# Replacements in a minibinder against a Phycisphaerae N-acetyltransferase domain protein

Target, an N-acetyltransferase domain-containing protein from Phycisphaerae: MKPIVVTAEDCYALRSTVLRPNQPKENWTFDTDSDKRALHMALQDDNDDIVAVVSILPETHVDCEGCPWRLRSMAVREDLHGDGLGSMLITAVLGKLNEGVWCTARKHVEGFYLKHGFNTVGKEFMMNNMPHVRMMKLFTPSQNDDA

Starting minibinder, 94 residues: QRVRDRDVATVTLQPDPDRPDAYVGYVYSPRAERVAYDIDALPYELRFRREGDRLVLESVSEGGIPVDLARFQNVRLLRVNADGSLEAEIEIVR

Computed backbone of the complex, before any changes:
Amino acid sequence: MKPIVVTAEDCYALRSTVLRPNQPKENWTFDTDSDKRALHMALQDDNDDIVAVVSILPETHVDCEGCPWRLRSMAVREDLHGDGLGSMLITAVLGKLNEGVWCTARKHVEGFYLKHGFNTVGKEFMMNNMPHVRMMKLFTPSQNDDA
Amino acid sequence: QRVRDRDVATVTLQPDPDRPDAYVGYVYSPRAERVAYDIDALPYELRFRREGDRLVLESVSEGGIPVDLARFQNVRLLRVNADGSLEAEIEIVR
Repeated sequence: MKPIVVTAEDCYALRSTVLRPNQPKENWTFDTDSDKRALHMALQDDNDDIVAVVSILPETHVDCEGCPWRLRSMAVREDLHGDGLGSMLITAVLGKLNEGVWCTARKHVEGFYLKHGFNTVGKEFMMNNMPHVRMMKLFTPSQNDDA
Repeated sequence: QRVRDRDVATVTLQPDPDRPDAYVGYVYSPRAERVAYDIDALPYELRFRREGDRLVLESVSEGGIPVDLARFQNVRLLRVNADGSLEAEIEIVR
């Protein structure tokens, strides 16, 4: 698996099939997708197929100070769940950031983000009639990076 | 095929305040449970009518878009909670 920088359009197949199946395009595309500051990343397999995607968008949240970036639309191809690809991709995208990042996570995946250095912000809340949490990770320069 | 074709889910159903025998519940698809990591995955909204010990599925939507009811099978009422909510089991077919 190889992490690569991609376009928003390269993310559309997994957004539409994994996150928002049977939804019109406006429900899985974002106004900030085409912003020059946006970062879209994917994992490629040995056949150059995209198997996981994530987007980092220039969006802020009032409760997430120091986080000019929003992480959203993170998905792994359905047949590859449980293979650590989500962890591989989020590690790669966080390695490209030099400022804080926030997300809105479904409550049952809070542990994934906690494992990758995010912290929960505030109390859980209902969105889409399901529990969600706001999460953020501040940038911490590391002297131990393998870079 | 690497993806399971059927999953069994347990869902909590809340009474509809406007209709005495109507209930609504929310459940993520099996796909969303396994491979979706953020807010962008949507749950199914399931609407039922209760007839004694039976639950009759009346509609399913995802993000306000109707979903084929044939994908939702073998609905079973498991228990009635003290607060009036129900626990039900349902099979979801890909």

The binder meets the site mainly through its first helix and the following loop. The helix lies against target V18, V76, E78 and H81, while the loop runs past target R20, R72, S73, M74 and T104. The binder's second strand and the loop after it reach target N129 and M130. All structures and binding effects here are computed, not measured.

## V35Y/D40Y

Binder V35, in the helix, touches target V18, V76, E78 and H81. Binder D40, in the loop, forms salt bridges with target R20 and R72 and hydrogen bonds with S73. The mutant ranks far lower than the starting design and has no reliable pose. Added bulk and lost charge are plausible causes, but the replacements cannot be separated.

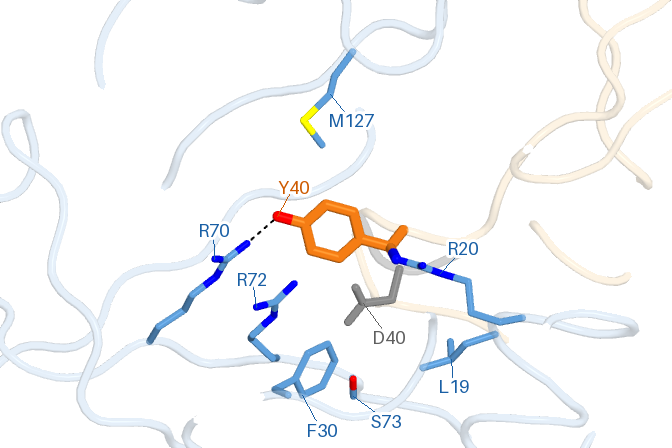
D40Y, with the old side chain gray, the new one orange, and target residues including R20, R72 and S73 blue. These views use one predicted model apiece and draw its polar contacts as dashes; a bond that most other predictions lack is treated as absent in the text.

## A32E

Binder A32, in the helix, hydrogen-bonds through its backbone to target R106. Glutamate here is predicted to destabilize the complex. The mutant's placement is uncertain, so contacts cannot explain the result.

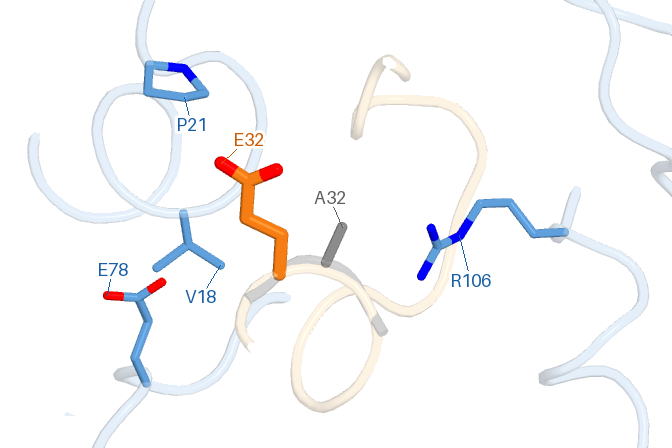
A32E beside target V18, P21, E78 and R106.

## Y26D

On the second strand, binder Y26 rests against target N129 and hydrogen-bonds to it. The mutant is expected to be a weaker binder. Aspartate keeps these interactions and also touches target M130, while binder A32 loses its bond to target R106. A small, charged group may cover this target loop less well than an aromatic ring.

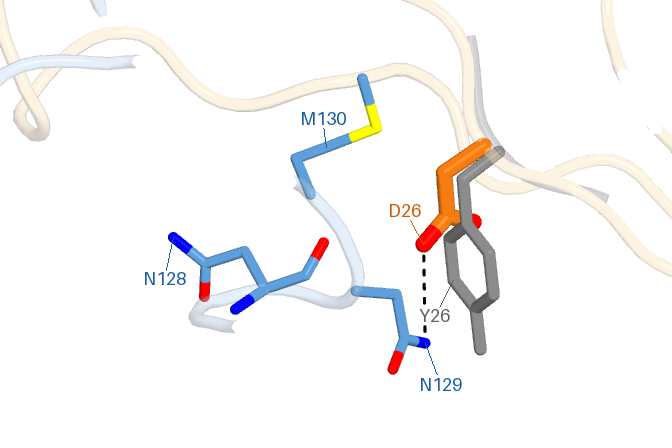
Y26D with target N128, N129 and M130.

## Y26T/D40N

These replacements remove the binder's ring beside target N129 and its charge facing target R20 and R72. The pair is predicted to destabilize the complex greatly. No dependable pose emerges. Neutral asparagine cannot form salt bridges, which may matter, though threonine could share the blame.

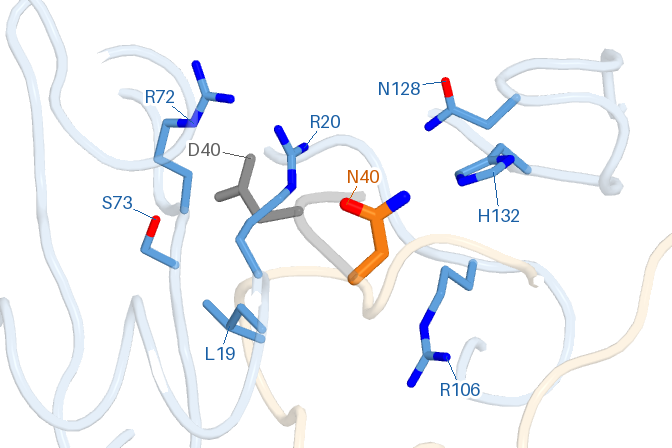
D40N, laid onto the earlier design's pose, near target R20, R72 and S73.

## I39D/E62Q

Binder I39, in the loop, touches target T104, M127 and H132 and pairs its backbone with that of T104. In a later loop, the backbone of binder E62 bonds to target Q23. The mutant ranks higher and becomes the running best, so both replacements carry forward.

Binder D39 keeps the backbone pairing and adds a salt bridge to target R70. Binder Q62 keeps its bond and also meets target P21. Another carboxylate in an arginine-rich patch is a likely benefit, but neither replacement is tested alone.

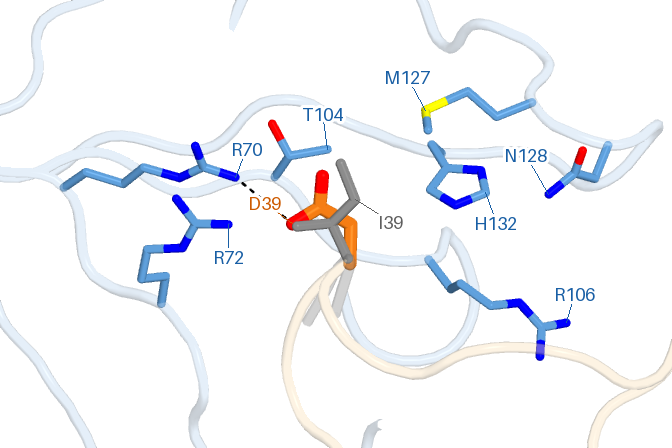
I39D among target R70, R72, T104, M127 and H132.

## R31N/P43L

In the running best, binder R31 in the helix lies against target E78, and binder P43 in the loop only grazes target N128. This mutant is expected to be a far weaker binder. It cannot be placed reliably. Losing a positive charge near the glutamate, or proline's restraint on the loop, could each contribute.

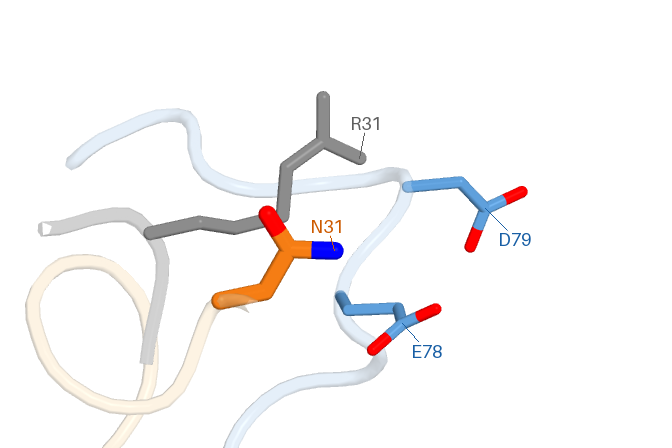
R31N near target E78 and D79.

## A36N

Just past the helix, binder A36 makes only glancing contact with target L19, M74 and V109. With asparagine, the design ranks lower. The new residue sits against target L19 and bonds through its backbone to target R106, while binder Q14 and Y26 lose contact with target N129 and N128, respectively. The larger side chain may shift the loop, although the contacts give no clear explanation.

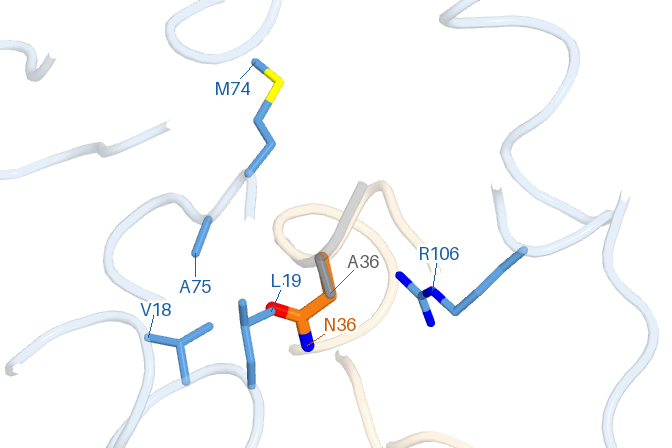
A36N with target L19, M74 and R106.

## V35I/D40S

Binder V35 touches target V76, E78 and H81, and binder D40 bridges target R20 and R72. Together, the replacements are predicted to destabilize the complex. Isoleucine adds contact with target V18. Serine still bonds to target R20 and S73 but forms no salt bridges, a plausible source of the loss.

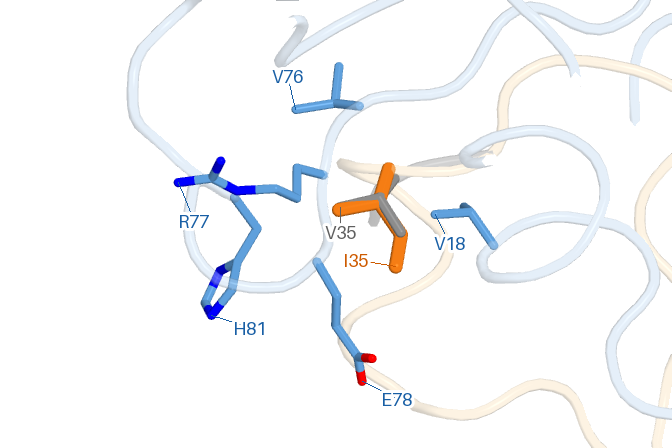
V35I against target V18, V76, E78 and H81.

## Y37F

Binder Y37, in the loop, nestles among target M74, V76, G86 and F112, with backbone bonds to M74 and Y113. The mutant ranks about level with the running best and is not kept. Phenylalanine preserves these interactions and also leans on target Y113, suggesting that the hydroxyl adds little in this largely hydrophobic pocket.

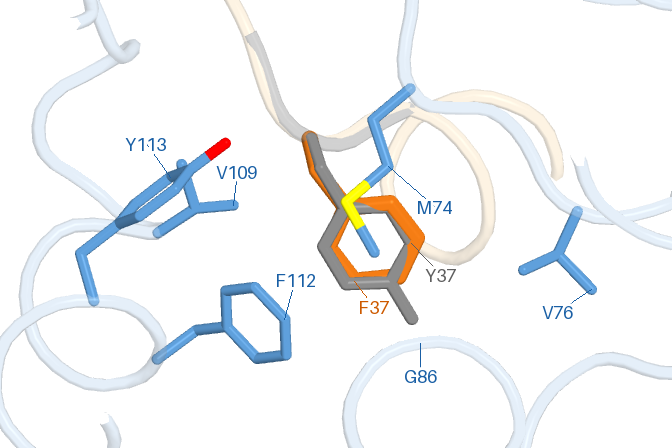
Y37F among target M74, V76, F112 and Y113.

## V27L/D40Y

Binder V27, on the second strand, has no lasting contact with the target, whereas binder D40 engages target R20, R72 and S73. A weaker binder is expected from this pair. Leucine also stays clear of the target. Tyrosine spreads across target L19, R20, W28, F30, R72 and S73 and bonds to the target backbone from N27 to T29. This broader contact apparently fails to repay the lost charge, though leucine could also affect the binder's fold.

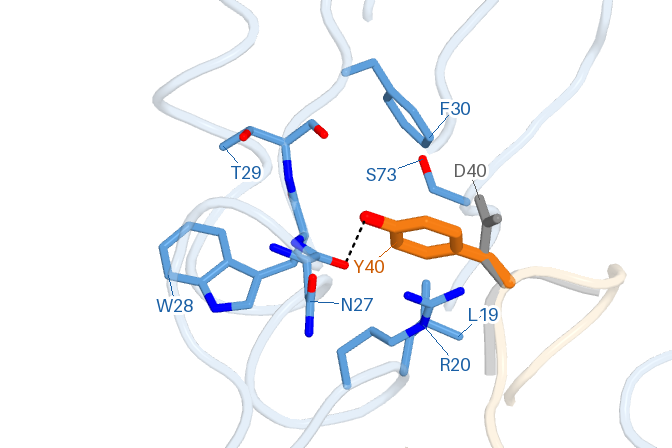
D40Y with target L19, R20, N27, W28 and F30.

## R94Q

The binder's last residue, R94, forms a salt bridge with target E78. Glutamine leaves the predicted stability essentially unchanged, and the running best stands. It makes no persistent target contact, so the bridge probably contributes little, as is common for ion pairs at flexible chain ends.

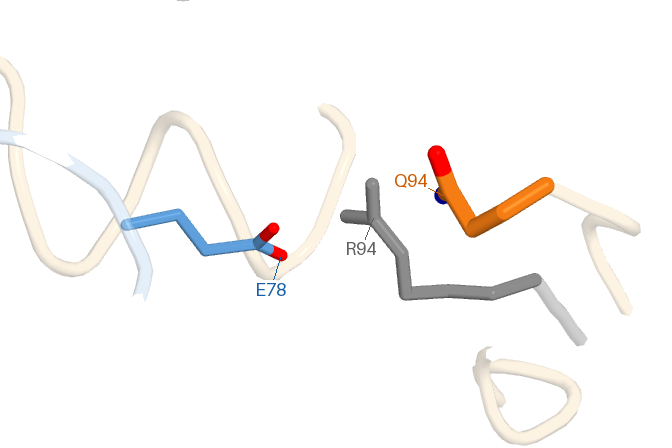
R94Q and target E78.

## Y28L/D40H

Binder Y28, in the loop before the helix, lies against target R106 and M130, and binder D40 pairs with target R20 and R72. The mutant ranks lower. Leucine keeps the tyrosine's partners. Histidine reaches target L19, R20, W28 and F30 and bonds to the backbone of target N27, without salt bridges. Binder D39 picks up target R72, but that seems insufficient to compensate. Leucine's share of the loss is unknown.

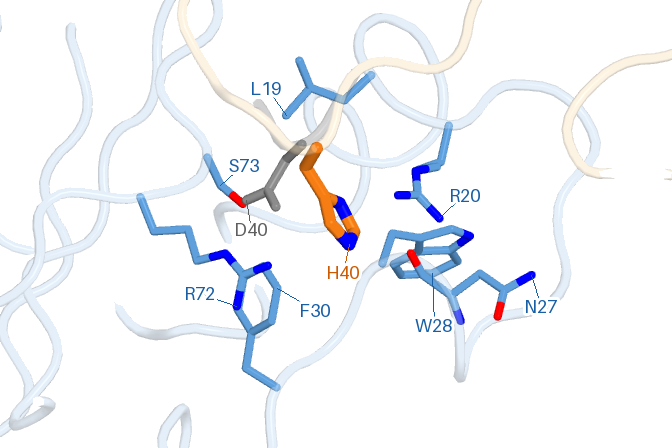
D40H near target L19, R20, N27, W28 and F30.

## D40S

Here binder D40, the partner of target R20, R72 and S73, is replaced alone. Serine is predicted to destabilize the complex. The backbone bond to target R20 and a hydrogen bond to target S73 survive, but the salt bridges vanish, and binder L42 loses its backbone pairing with target L19. This points to a need for negative charge, consistent with every other mutant at position 40.

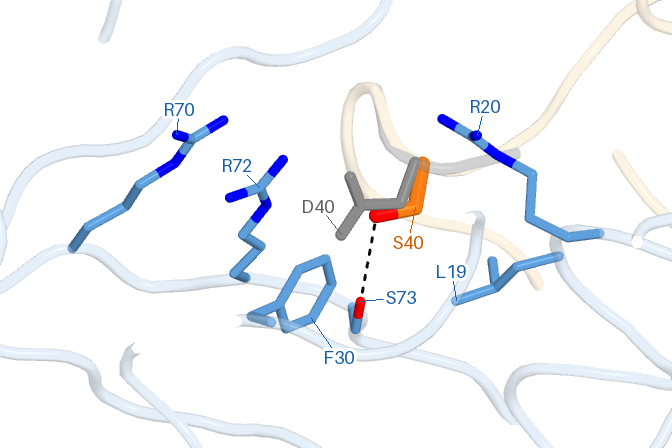
D40S beside target L19, R20, R72 and S73.

## I65V

Binder I65, in a loop, touches target Q23. The mutant is expected to bind about as well as the running best and is not carried forward. The shorter valine only brushes target N22 and Q23, suggesting that this contact is peripheral.

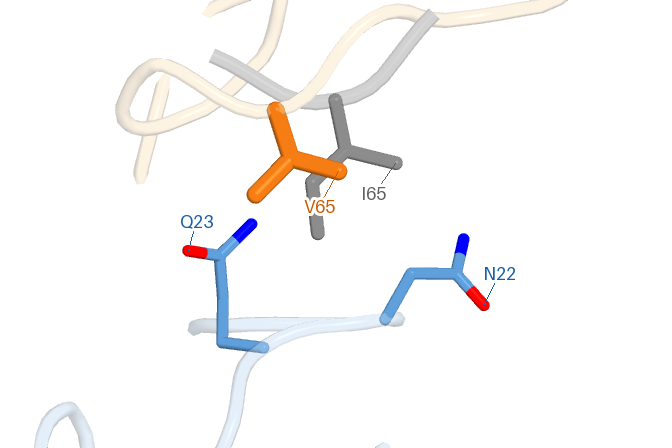
I65V with target N22 and Q23.

## V35G

At the end of the helix, binder V35 contacts target V76, E78 and H81 and shares a backbone hydrogen bond with V76. Glycine is predicted to stabilize the complex, and this mutant becomes the running best.

Only the backbone bond remains at this position, but its neighbors gain. Binder R31 forms a salt bridge with target E78, binder R34 meets the same glutamate, and binder A32 regains its bond to target R106. Removing a branched side chain may let the helix settle more favorably, or glycine may ease the turn into the loop.

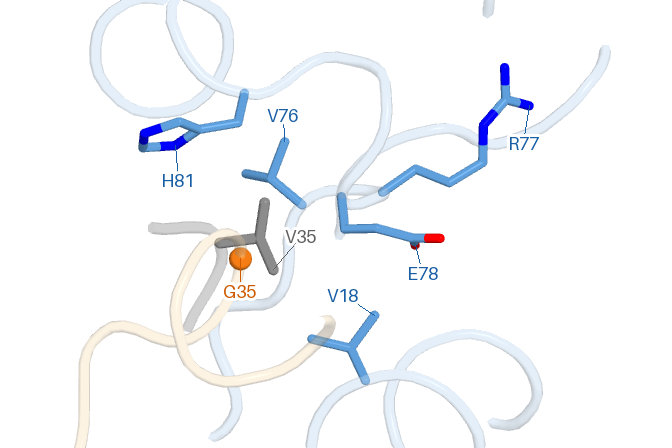
V35G near target V18, V76, E78 and H81.

## Y37P

Binder Y37 now sits among target M74, V76, F112 and Y113, with backbone bonds to R106 and Y113. The proline mutant ranks far lower. It still touches much of the pocket but loses target V76 and the bond to target R106, and binder E33 and R34 lose interactions too. Proline is smaller, lacks an amide hydrogen and restricts the backbone, so it probably both underfills the pocket and distorts the loop.

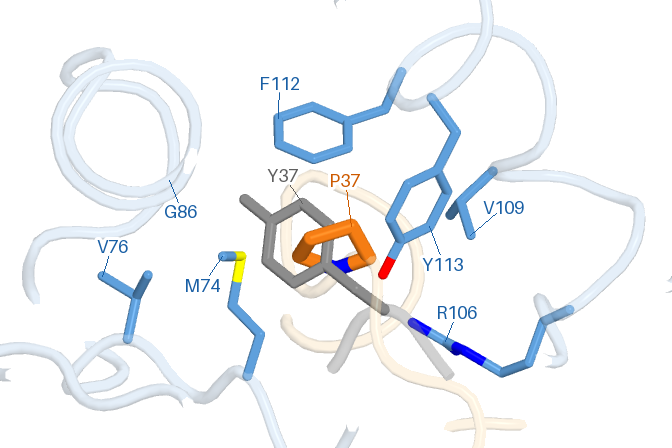
Y37P among target M74, R106, V109, F112 and Y113.

## I39D/E62Q/V35G

The overall best design carries these three replacements and is expected to be a far stronger binder than the starting design.

Final sequence: QRVRDRDVATVTLQPDPDRPDAYVGYVYSPRAERGAYDDDALPYELRFRREGDRLVLESVSQGGIPVDLARFQNVRLLRVNADGSLEAEIEIVR

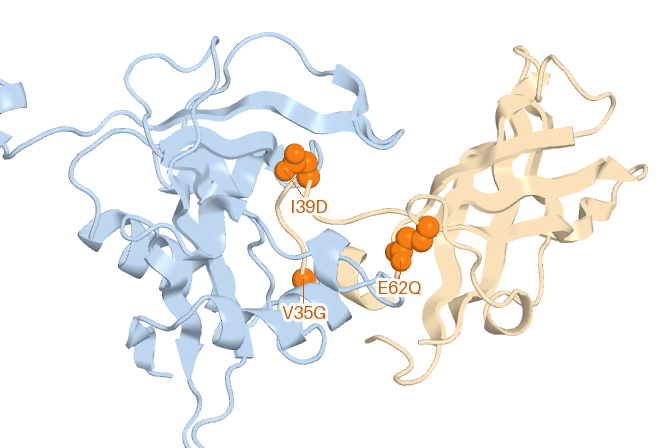
The whole final complex, with the target pale blue, the binder pale orange and the side chains that differ from the start as orange spheres.

## What this target wants from a binder

The predictions favor an acidic binder loop at positions 38 to 40, facing target R20, R70 and R72. Aspartate at 40 has the clearest support, since every mutant lacking it ranks lower, even with broader contact. Aspartate at 39 is favored together with glutamine at 62.

Elsewhere on the binder, they favor an aromatic ring at 37, either tyrosine or phenylalanine, glycine at 35, and keeping alanine at 32 and 36 and tyrosine at 26. Positions 65 and 94 tolerate the replacements tried. The predictions argue against proline at 37, against the R31N/P43L pair, and against trading the charge at 40 for a larger contact surface.